# Editing a minibinder against ribosomal protein bL21

An isoleucine at the end of a strand stood out on the target, large ribosomal subunit protein bL21 from Katanobacteria, because side chains from two helices of an 88-residue minibinder converged on it.

Target sequence, possibly one domain of the protein: MEYAVLQINEKQYIVEKDKEYKVDKLHSMEGEILTFDSVLLYVNGETVEIGKPFANLSINATVVKHARSPKVVGMVYKAKGHRRSYGHRQDYTVLKVTDFTHTT

Starting binder: DMTLDEVLDRLRGIVRKFFAGSPLVREGERLFNDIRRYFLNGDYDMPGIILANFSRKLMANPKPKDEPRVEKRLKAAIVHDFRAVMEQ

The two are predicted to dock like this:
Amino acid sequence: MEYAVLQINEKQYIVEKDKEYKVDKLHSMEGEILTFDSVLLYVNGETVEIGKPFANLSINATVVKHARSPKVVGMVYKAKGHRRSYGHRQDYTVLKVTDFTHTT
Amino acid sequence: DMTLDEVLDRLRGIVRKFFAGSPLVREGERLFNDIRRYFLNGDYDMPGIILANFSRKLMANPKPKDEPRVEKRLKAAIVHDFRAVMEQ
Repeated sequence: MEYAVLQINEKQYIVEKDKEYKVDKLHSMEGEILTFDSVLLYVNGETVEIGKPFANLSINATVVKHARSPKVVGMVYKAKGHRRSYGHRQDYTVLKVTDFTHTT
Repeated sequence: DMTLDEVLDRLRGIVRKFFAGSPLVREGERLFNDIRRYFLNGDYDMPGIILANFSRKLMANPKPKDEPRVEKRLKAAIVHDFRAVMEQ
């Protein structure tokens, strides 16, 4: 199994090749190919590369779309009667992770 | 094969053995408790993120002679123990 822990701005995401992920809004255009170098951990089968401070790996991703989520607080809050998050929605970007490219 | 608690105990052992006297020991105990809490609540991503960040911090701080042994132990814990438990 091949995956990486990718840092984008102040958040981290576990990503796999050929999958899509919602990330905090980026300002890149839809269809743009982005290259990320802030890889904290890389795993491929029995191979592990722990970042020092980053792994020797770049991750390519395509910007699929920009959107805004409906405001959904955690299920526990809804179940416990915390039902009010008036109209606040988070902007996000959907990335499709396409390639893991090792650097020397 | 291993339970989550057994994996976390292996990780605690690594930190206590190679980082004795460092604030990383207490920080590790907090983070491993957080990992357990996320896992029991059905969050399987946060444990991996926490472990990645802590592993990086550990790798920035070993005594030079110990670095290969720490790295080997952390890689084994991540690949063979932790990931297998998270996939269950």

All structures and binding outcomes here came from computational prediction, and none was measured experimentally.

That isoleucine, the target's Ile50, belonged to a largely nonpolar strand surface with Tyr3, Val5, Ile14, Leu40, Leu41, Val43 and Val48, bordered by a loop carrying Gly51, Lys52 and Pro53. The binder met this site with helices 3 and 4. Each round edited the best design so far, called the template.

## Round 1: Y44K/V79G

The binder's Tyr44, in a loop, had no lasting contact with the target, while Val79 in helix 4 rested on the target's Val48. The variant was predicted to bind more tightly and became the template. Lys44 grazed the target's Ile14, and Gly79 lay lightly against its Val43, Gly45 and Val48. Removing the valine side chain may have let the helix settle closer, although either edit could have supplied the gain.

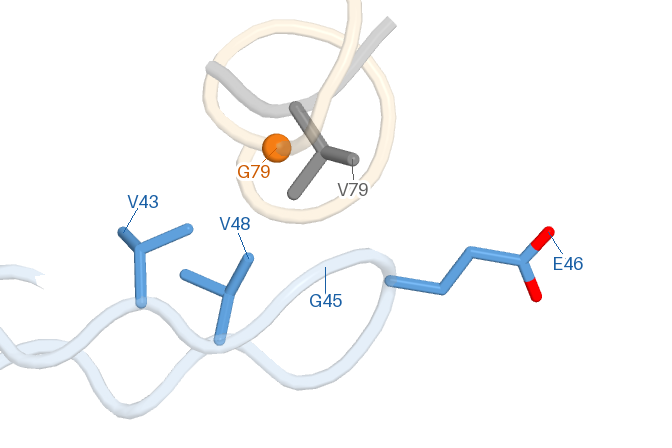
V79G beside the target's Val43, Gly45, Glu46 and Val48, with the old side chain gray, the new one orange and target residues blue. Here and below, any dashes link polar atoms that lie close in one sampled model; the description keeps to bonds found in a majority of the models.

## Round 2: K63R/A77Q

Neither the binder's loop residue Lys63 nor Ala77 in helix 4 engaged the target. The pair underperformed badly in silico, and the template was kept. The variant could not be placed reliably on the target. The contacts offered no explanation, though glutamine might have crowded the binder's own fold.

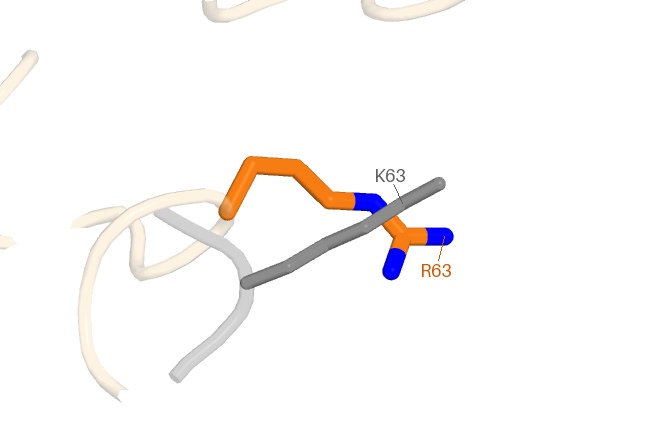
K63R, with the variant laid onto the template's pose and no target residue near enough to draw.

## Round 3: L31N/R69E

The binder's Leu31 in helix 2 and Arg69 in helix 4 both lacked persistent target contacts. Predicted binding was essentially unchanged, so the template stayed. Asn31 and Glu69 also remained clear of the interface, which probably explained why even a charge reversal mattered little.

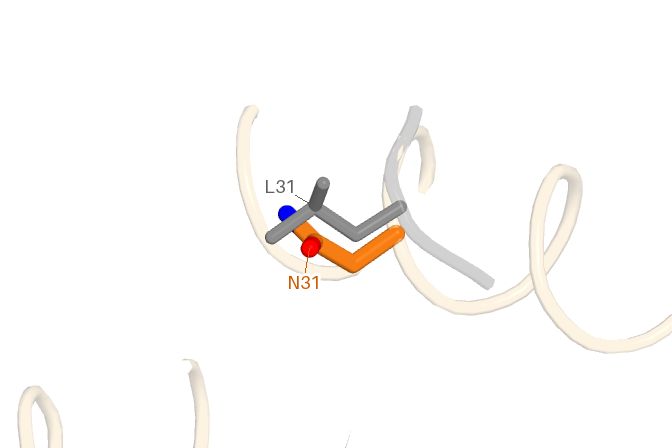
L31N, with no target residue close enough to draw.

## Round 4: A52V/L74Y

In binder helix 3, Ala52 sat against the target's Val5 and Leu41; in helix 4, Leu74 leaned on its Ile50. The variant was predicted to bind more weakly and was set aside. Val52 additionally reached the target's Leu40, but Tyr74 only brushed Ile50. The binder's Gly79 gained a backbone hydrogen bond to the target's Tyr3, while its Glu67 lost a salt bridge to the target's Lys52. The larger side chains may have nudged the helices out of their fit.

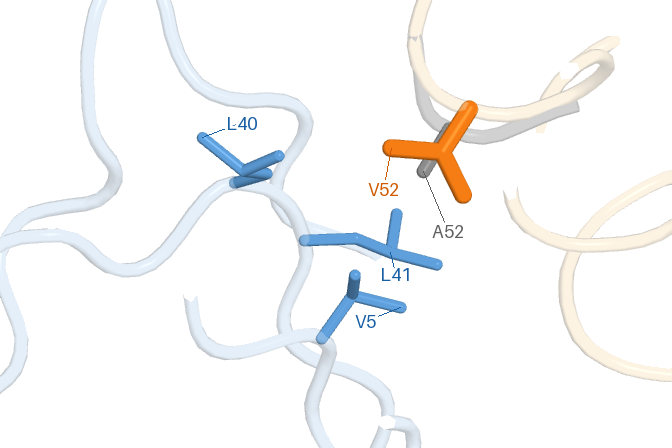
A52V with the target's Val5, Leu40 and Leu41.

## Round 5: A52K/S55T

Both edits fell in binder helix 3, where Ala52 faced the target's Val5 and Leu41 and Ser55 touched its Ile50. Binding was predicted to be far weaker, and neither edit was retained. No dependable pose emerged. A long, charged lysine would plausibly be hard to bury against nonpolar residues, and the branched threonine may have added crowding.

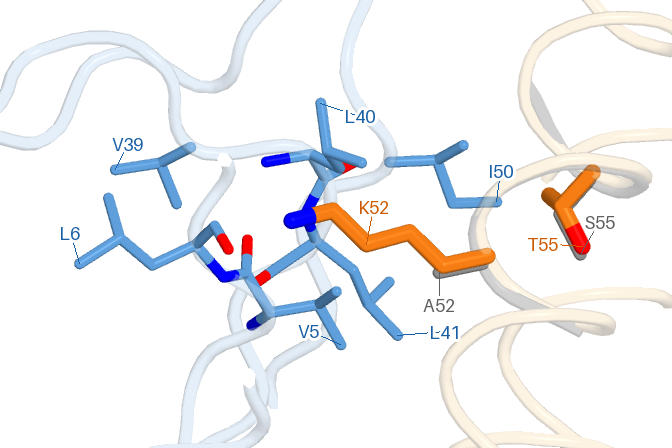
A52K/S55T laid onto the template's pose, with the target's Val5, Leu6, Val39, Leu40, Leu41 and Ile50.

## Round 6: R56E/M59F

The binder's Arg56, in helix 3, lay along the target's Leu40 and Gly51 and hydrogen-bonded to the backbone of its Pro53. Met59, a turn further on, covered the target's Ile50. This variant fell far below the template in silico and was dropped. Glu56 touched Pro53 without the hydrogen bond, and Phe59 met the target's Ile50 and Lys52. The binder's Ser55 and Ile78 both lost Ile50. Glutamate lacks arginine's reach and donor groups, and the rigid phenyl ring may have displaced its neighbours.

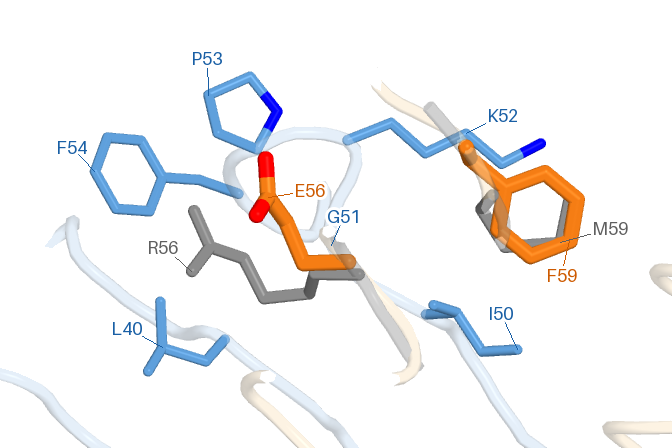
R56E/M59F with the target's Leu40, Ile50, Gly51, Lys52, Pro53 and Phe54.

## Round 7: A52P/L74V

The binder's Ala52 contacted the target's Val5 and Leu41, and Leu74 contacted its Ile50. Predicted binding was much weaker, leaving the template in place. The modelled complex was too uncertain to read. Proline lacks the backbone amide hydrogen a helix needs and probably distorted helix 3, while valine may have been too short to reach Ile50.

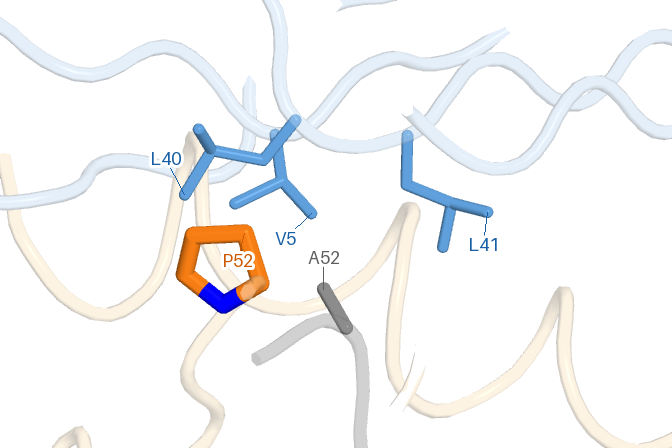
A52P laid onto the template's pose, with the target's Val5, Leu40 and Leu41.

## Round 8: I78T/E87R

Ile78 in binder helix 4 nestled among the target's Leu41, Val48 and Ile50, and the binder's loop residue Glu87 lay near the target's like-charged Glu16. The variant underperformed in silico and was not kept. Thr78 only skimmed those nonpolar residues and the target's Tyr3. Arg87 touched the target's Met1 and formed a salt bridge with its Glu16, but approached its positive Lys19. The new charge pair apparently could not offset a smaller, more polar residue in the nonpolar centre.

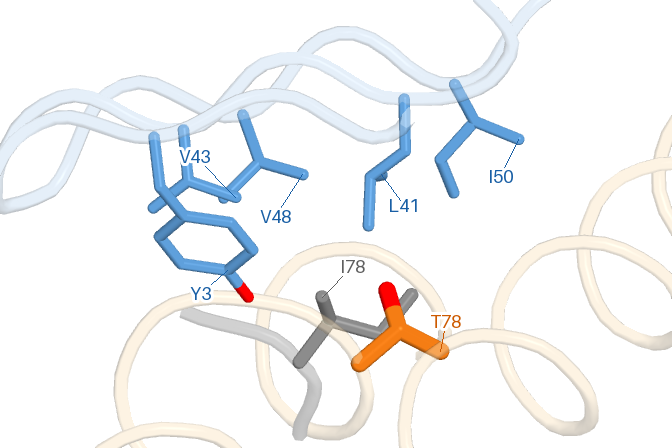
I78T with the target's Tyr3, Leu41, Val43, Val48 and Ile50.

## Round 9: D45W/R56N

Asp45 in binder helix 3 grazed the target's Ile14, while Arg56 spanned its Leu40, Gly51 and Pro53. The pair was predicted to bind much more weakly and was discarded. Trp45 settled onto Ile14, and Asn56 hydrogen-bonded to the backbone of Gly51 and Pro53 but did not reach Leu40. The binder's Ser55 also slipped off the target's Ile50. Hydrogen bonding alone may not have replaced arginine's long aliphatic stem, though the tryptophan could also have been responsible.

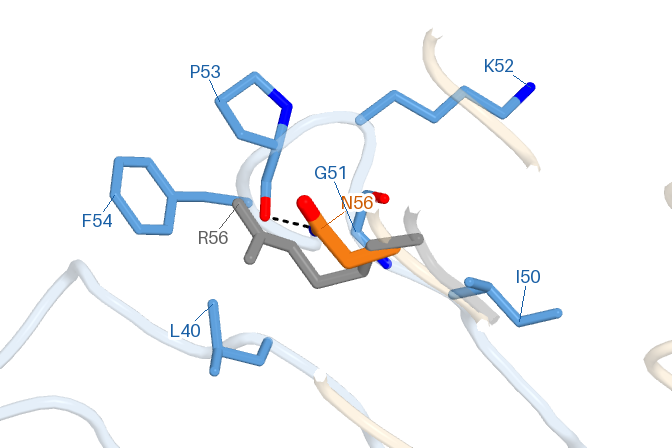
R56N with the target's Leu40, Ile50, Gly51, Lys52, Pro53 and Phe54.

## Round 10: I49K/E87T

Ile49 in binder helix 3 lay against the target's Gln12 and Ile14, and the binder's Glu87 sat near the target's Glu16. The variant was predicted to bind more weakly, so the template stood. Lys49 kept isoleucine's partners and added a hydrogen bond to the Gln12 backbone, while Thr87 glanced off the target's Met1. The contacts did not explain the decline; partly burying a charge beside Ile14 was one possibility.

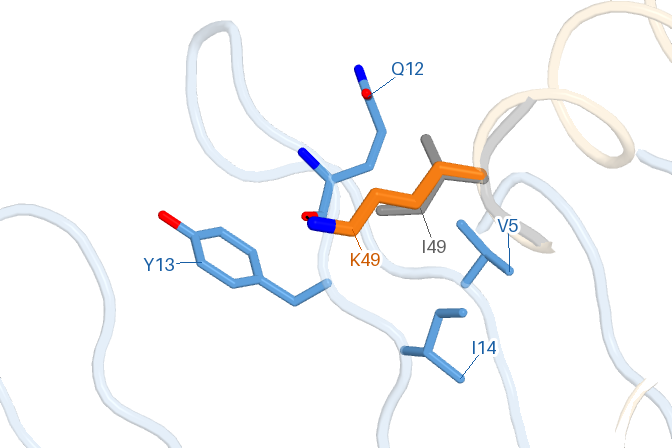
I49K with the target's Val5, Gln12, Tyr13 and Ile14.

## Round 11: R56Q/K75L

The binder's Arg56 hydrogen-bonded to the backbone of the target's Pro53, and Lys75 in helix 4 touched the target's Val48 and bonded to its backbone. In silico, the variant underperformed by a wide margin and was abandoned. No trustworthy binding mode was found. Leucine's side chain cannot hydrogen-bond and glutamine is shorter than arginine, so both helices may have lost a polar anchor.

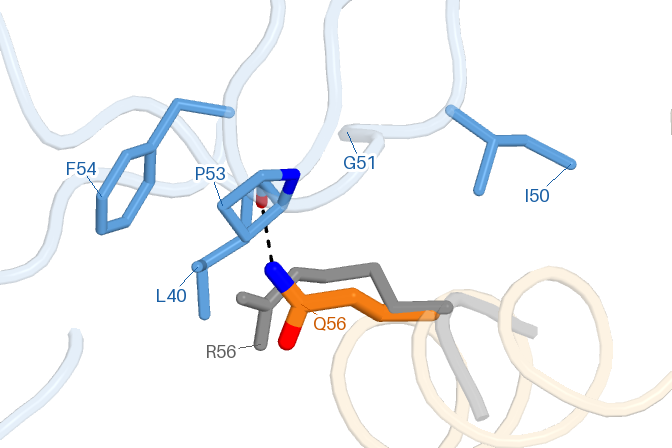
R56Q laid onto the template's pose, with the target's Leu40, Ile50, Gly51, Pro53 and Phe54.

## Round 12: S55A/D81V

The binder's Ser55 touched the target's Ile50, whereas Asp81 in helix 4 made no regular target contact. The variant was predicted to bind far more tightly and became the new template. Ala55 kept the Ile50 contact, and Val81 stayed off the target. The binder's Lys75 now also reached Ile50, and its Phe82 gained the target's Tyr3 and Ile14, while its Arg83 let go of the target's Tyr3 and Glu16. Alanine favours helices and presents no hydroxyl to a nonpolar partner, and removing the aspartate may have helped helix 4 reseat. The two contributions were not separated.

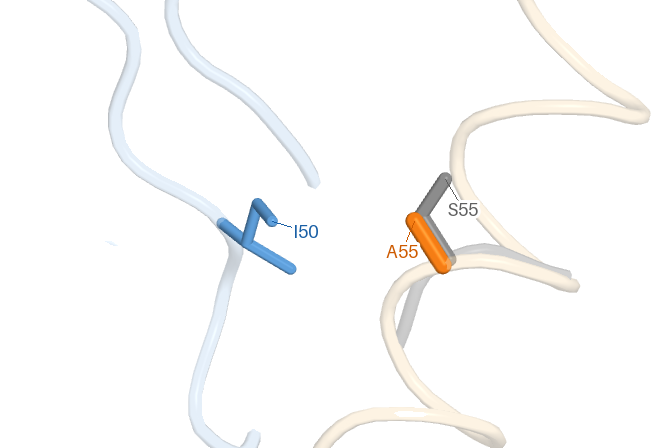
S55A with the target's Ile50.

## Round 13: L74M/F82Y

In binder helix 4, Leu74 met the target's Ile50, and Phe82 lay among its Tyr3, Ile14, Leu41 and Val43. Although conservative, the edits were predicted to weaken binding greatly and were not adopted. Met74 made only faint contact with Ile50. Tyr82 hydrogen-bonded to the target's Glu16 and touched its Met1 and Tyr3, but left Ile14, Leu41 and Val43. The hydroxyl may have drawn the ring out of its nonpolar seat.

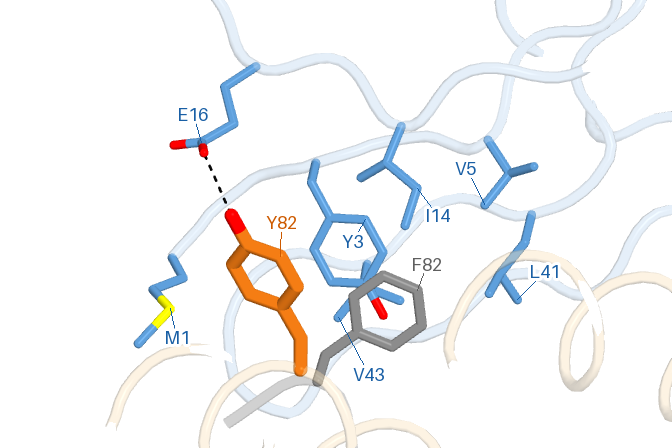
F82Y with the target's Met1, Tyr3, Val5, Ile14, Glu16, Leu41 and Val43.

## Round 14: R56Y/F82L

The binder's Arg56 ran from the target's Leu40 to its Pro53, and Phe82 covered the target's Tyr3, Ile14, Leu41 and Val43. The result underperformed severely in silico, and the template was retained. Tyr56 touched the target's Lys52 and Pro53 without a hydrogen bond, and Leu82 held only Ile14 and Val43. The binder's Arg83 gained a salt bridge to the target's Glu46, but its Leu74 lost the target's Ile50. Both replacements seemed poor matches in shape.

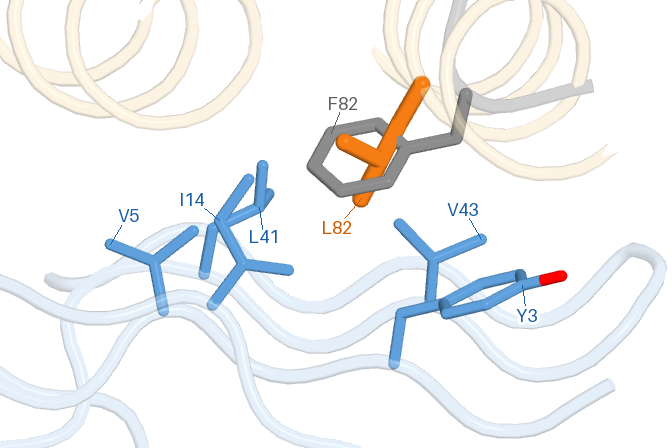
F82L with the target's Tyr3, Val5, Ile14, Leu41 and Val43.

## Round 15: A52Q/F82L

The binder's Ala52 adjoined the target's Val5 and Leu41, with Phe82 on the neighbouring patch around the target's Tyr3 and Ile14. This variant was predicted to bind far more weakly and was not carried forward. Gln52 added the target's Leu40 and a hydrogen bond to its Gln12, yet Leu82 retained only Tyr3. The binder's Leu74 and Ile78 lost the target's Ile50 and Val48, respectively. Glutamine may have wedged the surfaces apart, and leucine again seemed too small to replace the ring.

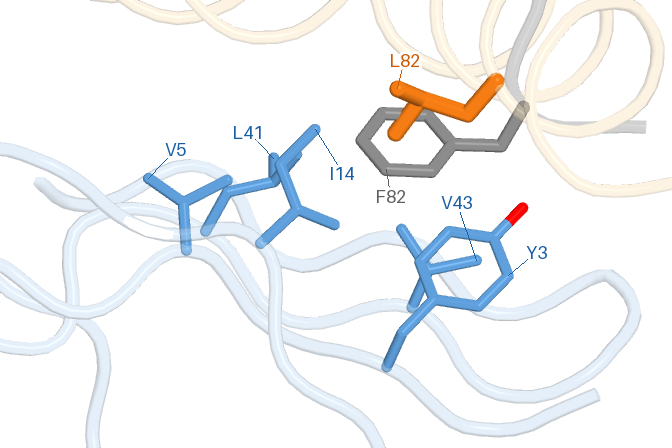
F82L with the target's Tyr3, Val5, Ile14, Leu41 and Val43.

## Round 16: P62V/E87D

The binder's loop residue Pro62 had no settled target contact. In the current template, Glu87 touched the target's Met1 and Tyr3 and hydrogen-bonded to the latter. The variant performed about as well as the template in silico and did not replace it. Val62 stayed clear, and Asp87 reproduced glutamate's interactions, suggesting that either acid suited this edge.

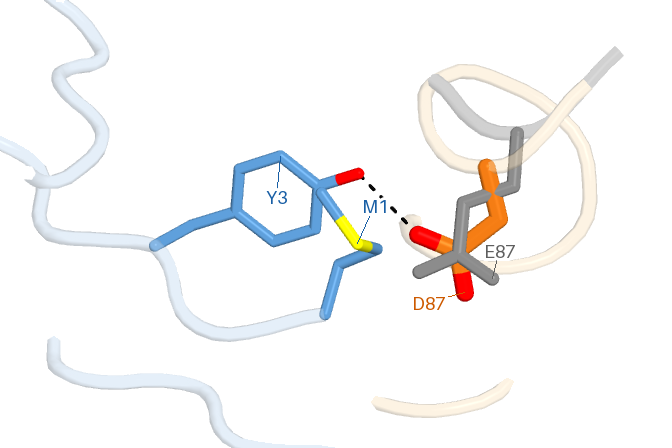
E87D with the target's Met1 and Tyr3.

## Round 17: R36M/V81F

Neither Arg36 in binder helix 2 nor Val81 in helix 4 consistently met the target. Predicted binding hardly moved, and the template remained. Met36 and Phe81 formed no lasting contacts either, so position 81 appeared to tolerate nonpolar side chains of quite different sizes.

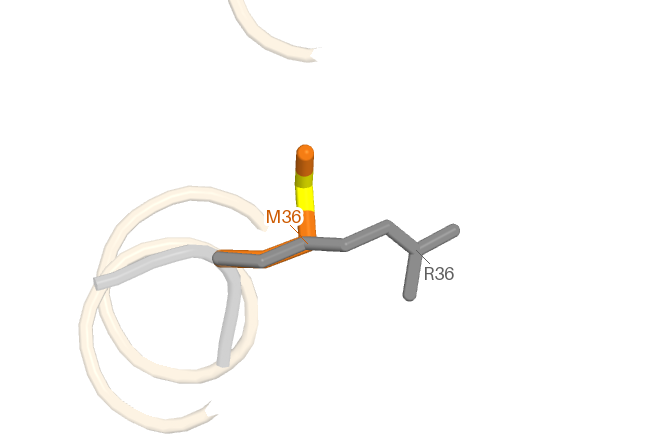
R36M, with no target residue close enough to draw.

## The final design: Y44K/S55A/V79G/D81V

The best design overall came from round 12 and included the edits from round 1. It had a confidently modelled interface and was predicted to bind far more tightly than the starting binder.

Final binder: DMTLDEVLDRLRGIVRKFFAGSPLVREGERLFNDIRRYFLNGDKDMPGIILANFARKLMANPKPKDEPRVEKRLKAAIGHVFRAVMEQ

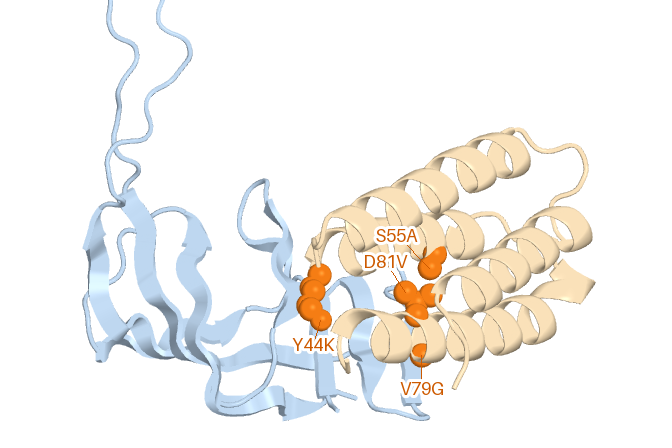
The final complex, with the target pale blue, the binder pale orange and side chains that differ from the start as orange spheres.

## What the target wants from a binder

Because edits came in pairs, the preferences at individual positions are inferences. The predictions favoured a close nonpolar fit against the target's strands. On binder helix 3, this meant small residues at 52 and 55, with alanines facing the target's Val5, Leu41 and Ile50, flanked by Ile49 and Met59. On helix 4, it meant Leu74 and Ile78 around the target's Ile50, and Phe82 across its Tyr3, Ile14, Leu41 and Val43.

At the rim, the predictions favoured long hydrogen-bond donors, with the binder's Arg56 and Lys75 reaching the backbone of the target's Pro53 and Val48. The best design also set Glu67 and Glu71 against the target's Lys52, although neither was edited, and either acid served at binder position 87 beside the target's Tyr3.

The predictions disfavoured variants with a larger residue or proline at binder position 52, a polar or charged residue at 49 or 78, or any of the tested replacements for Arg56, Leu74 and Phe82. New hydrogen bonds and salt bridges did not rescue variants that loosened the nonpolar fit.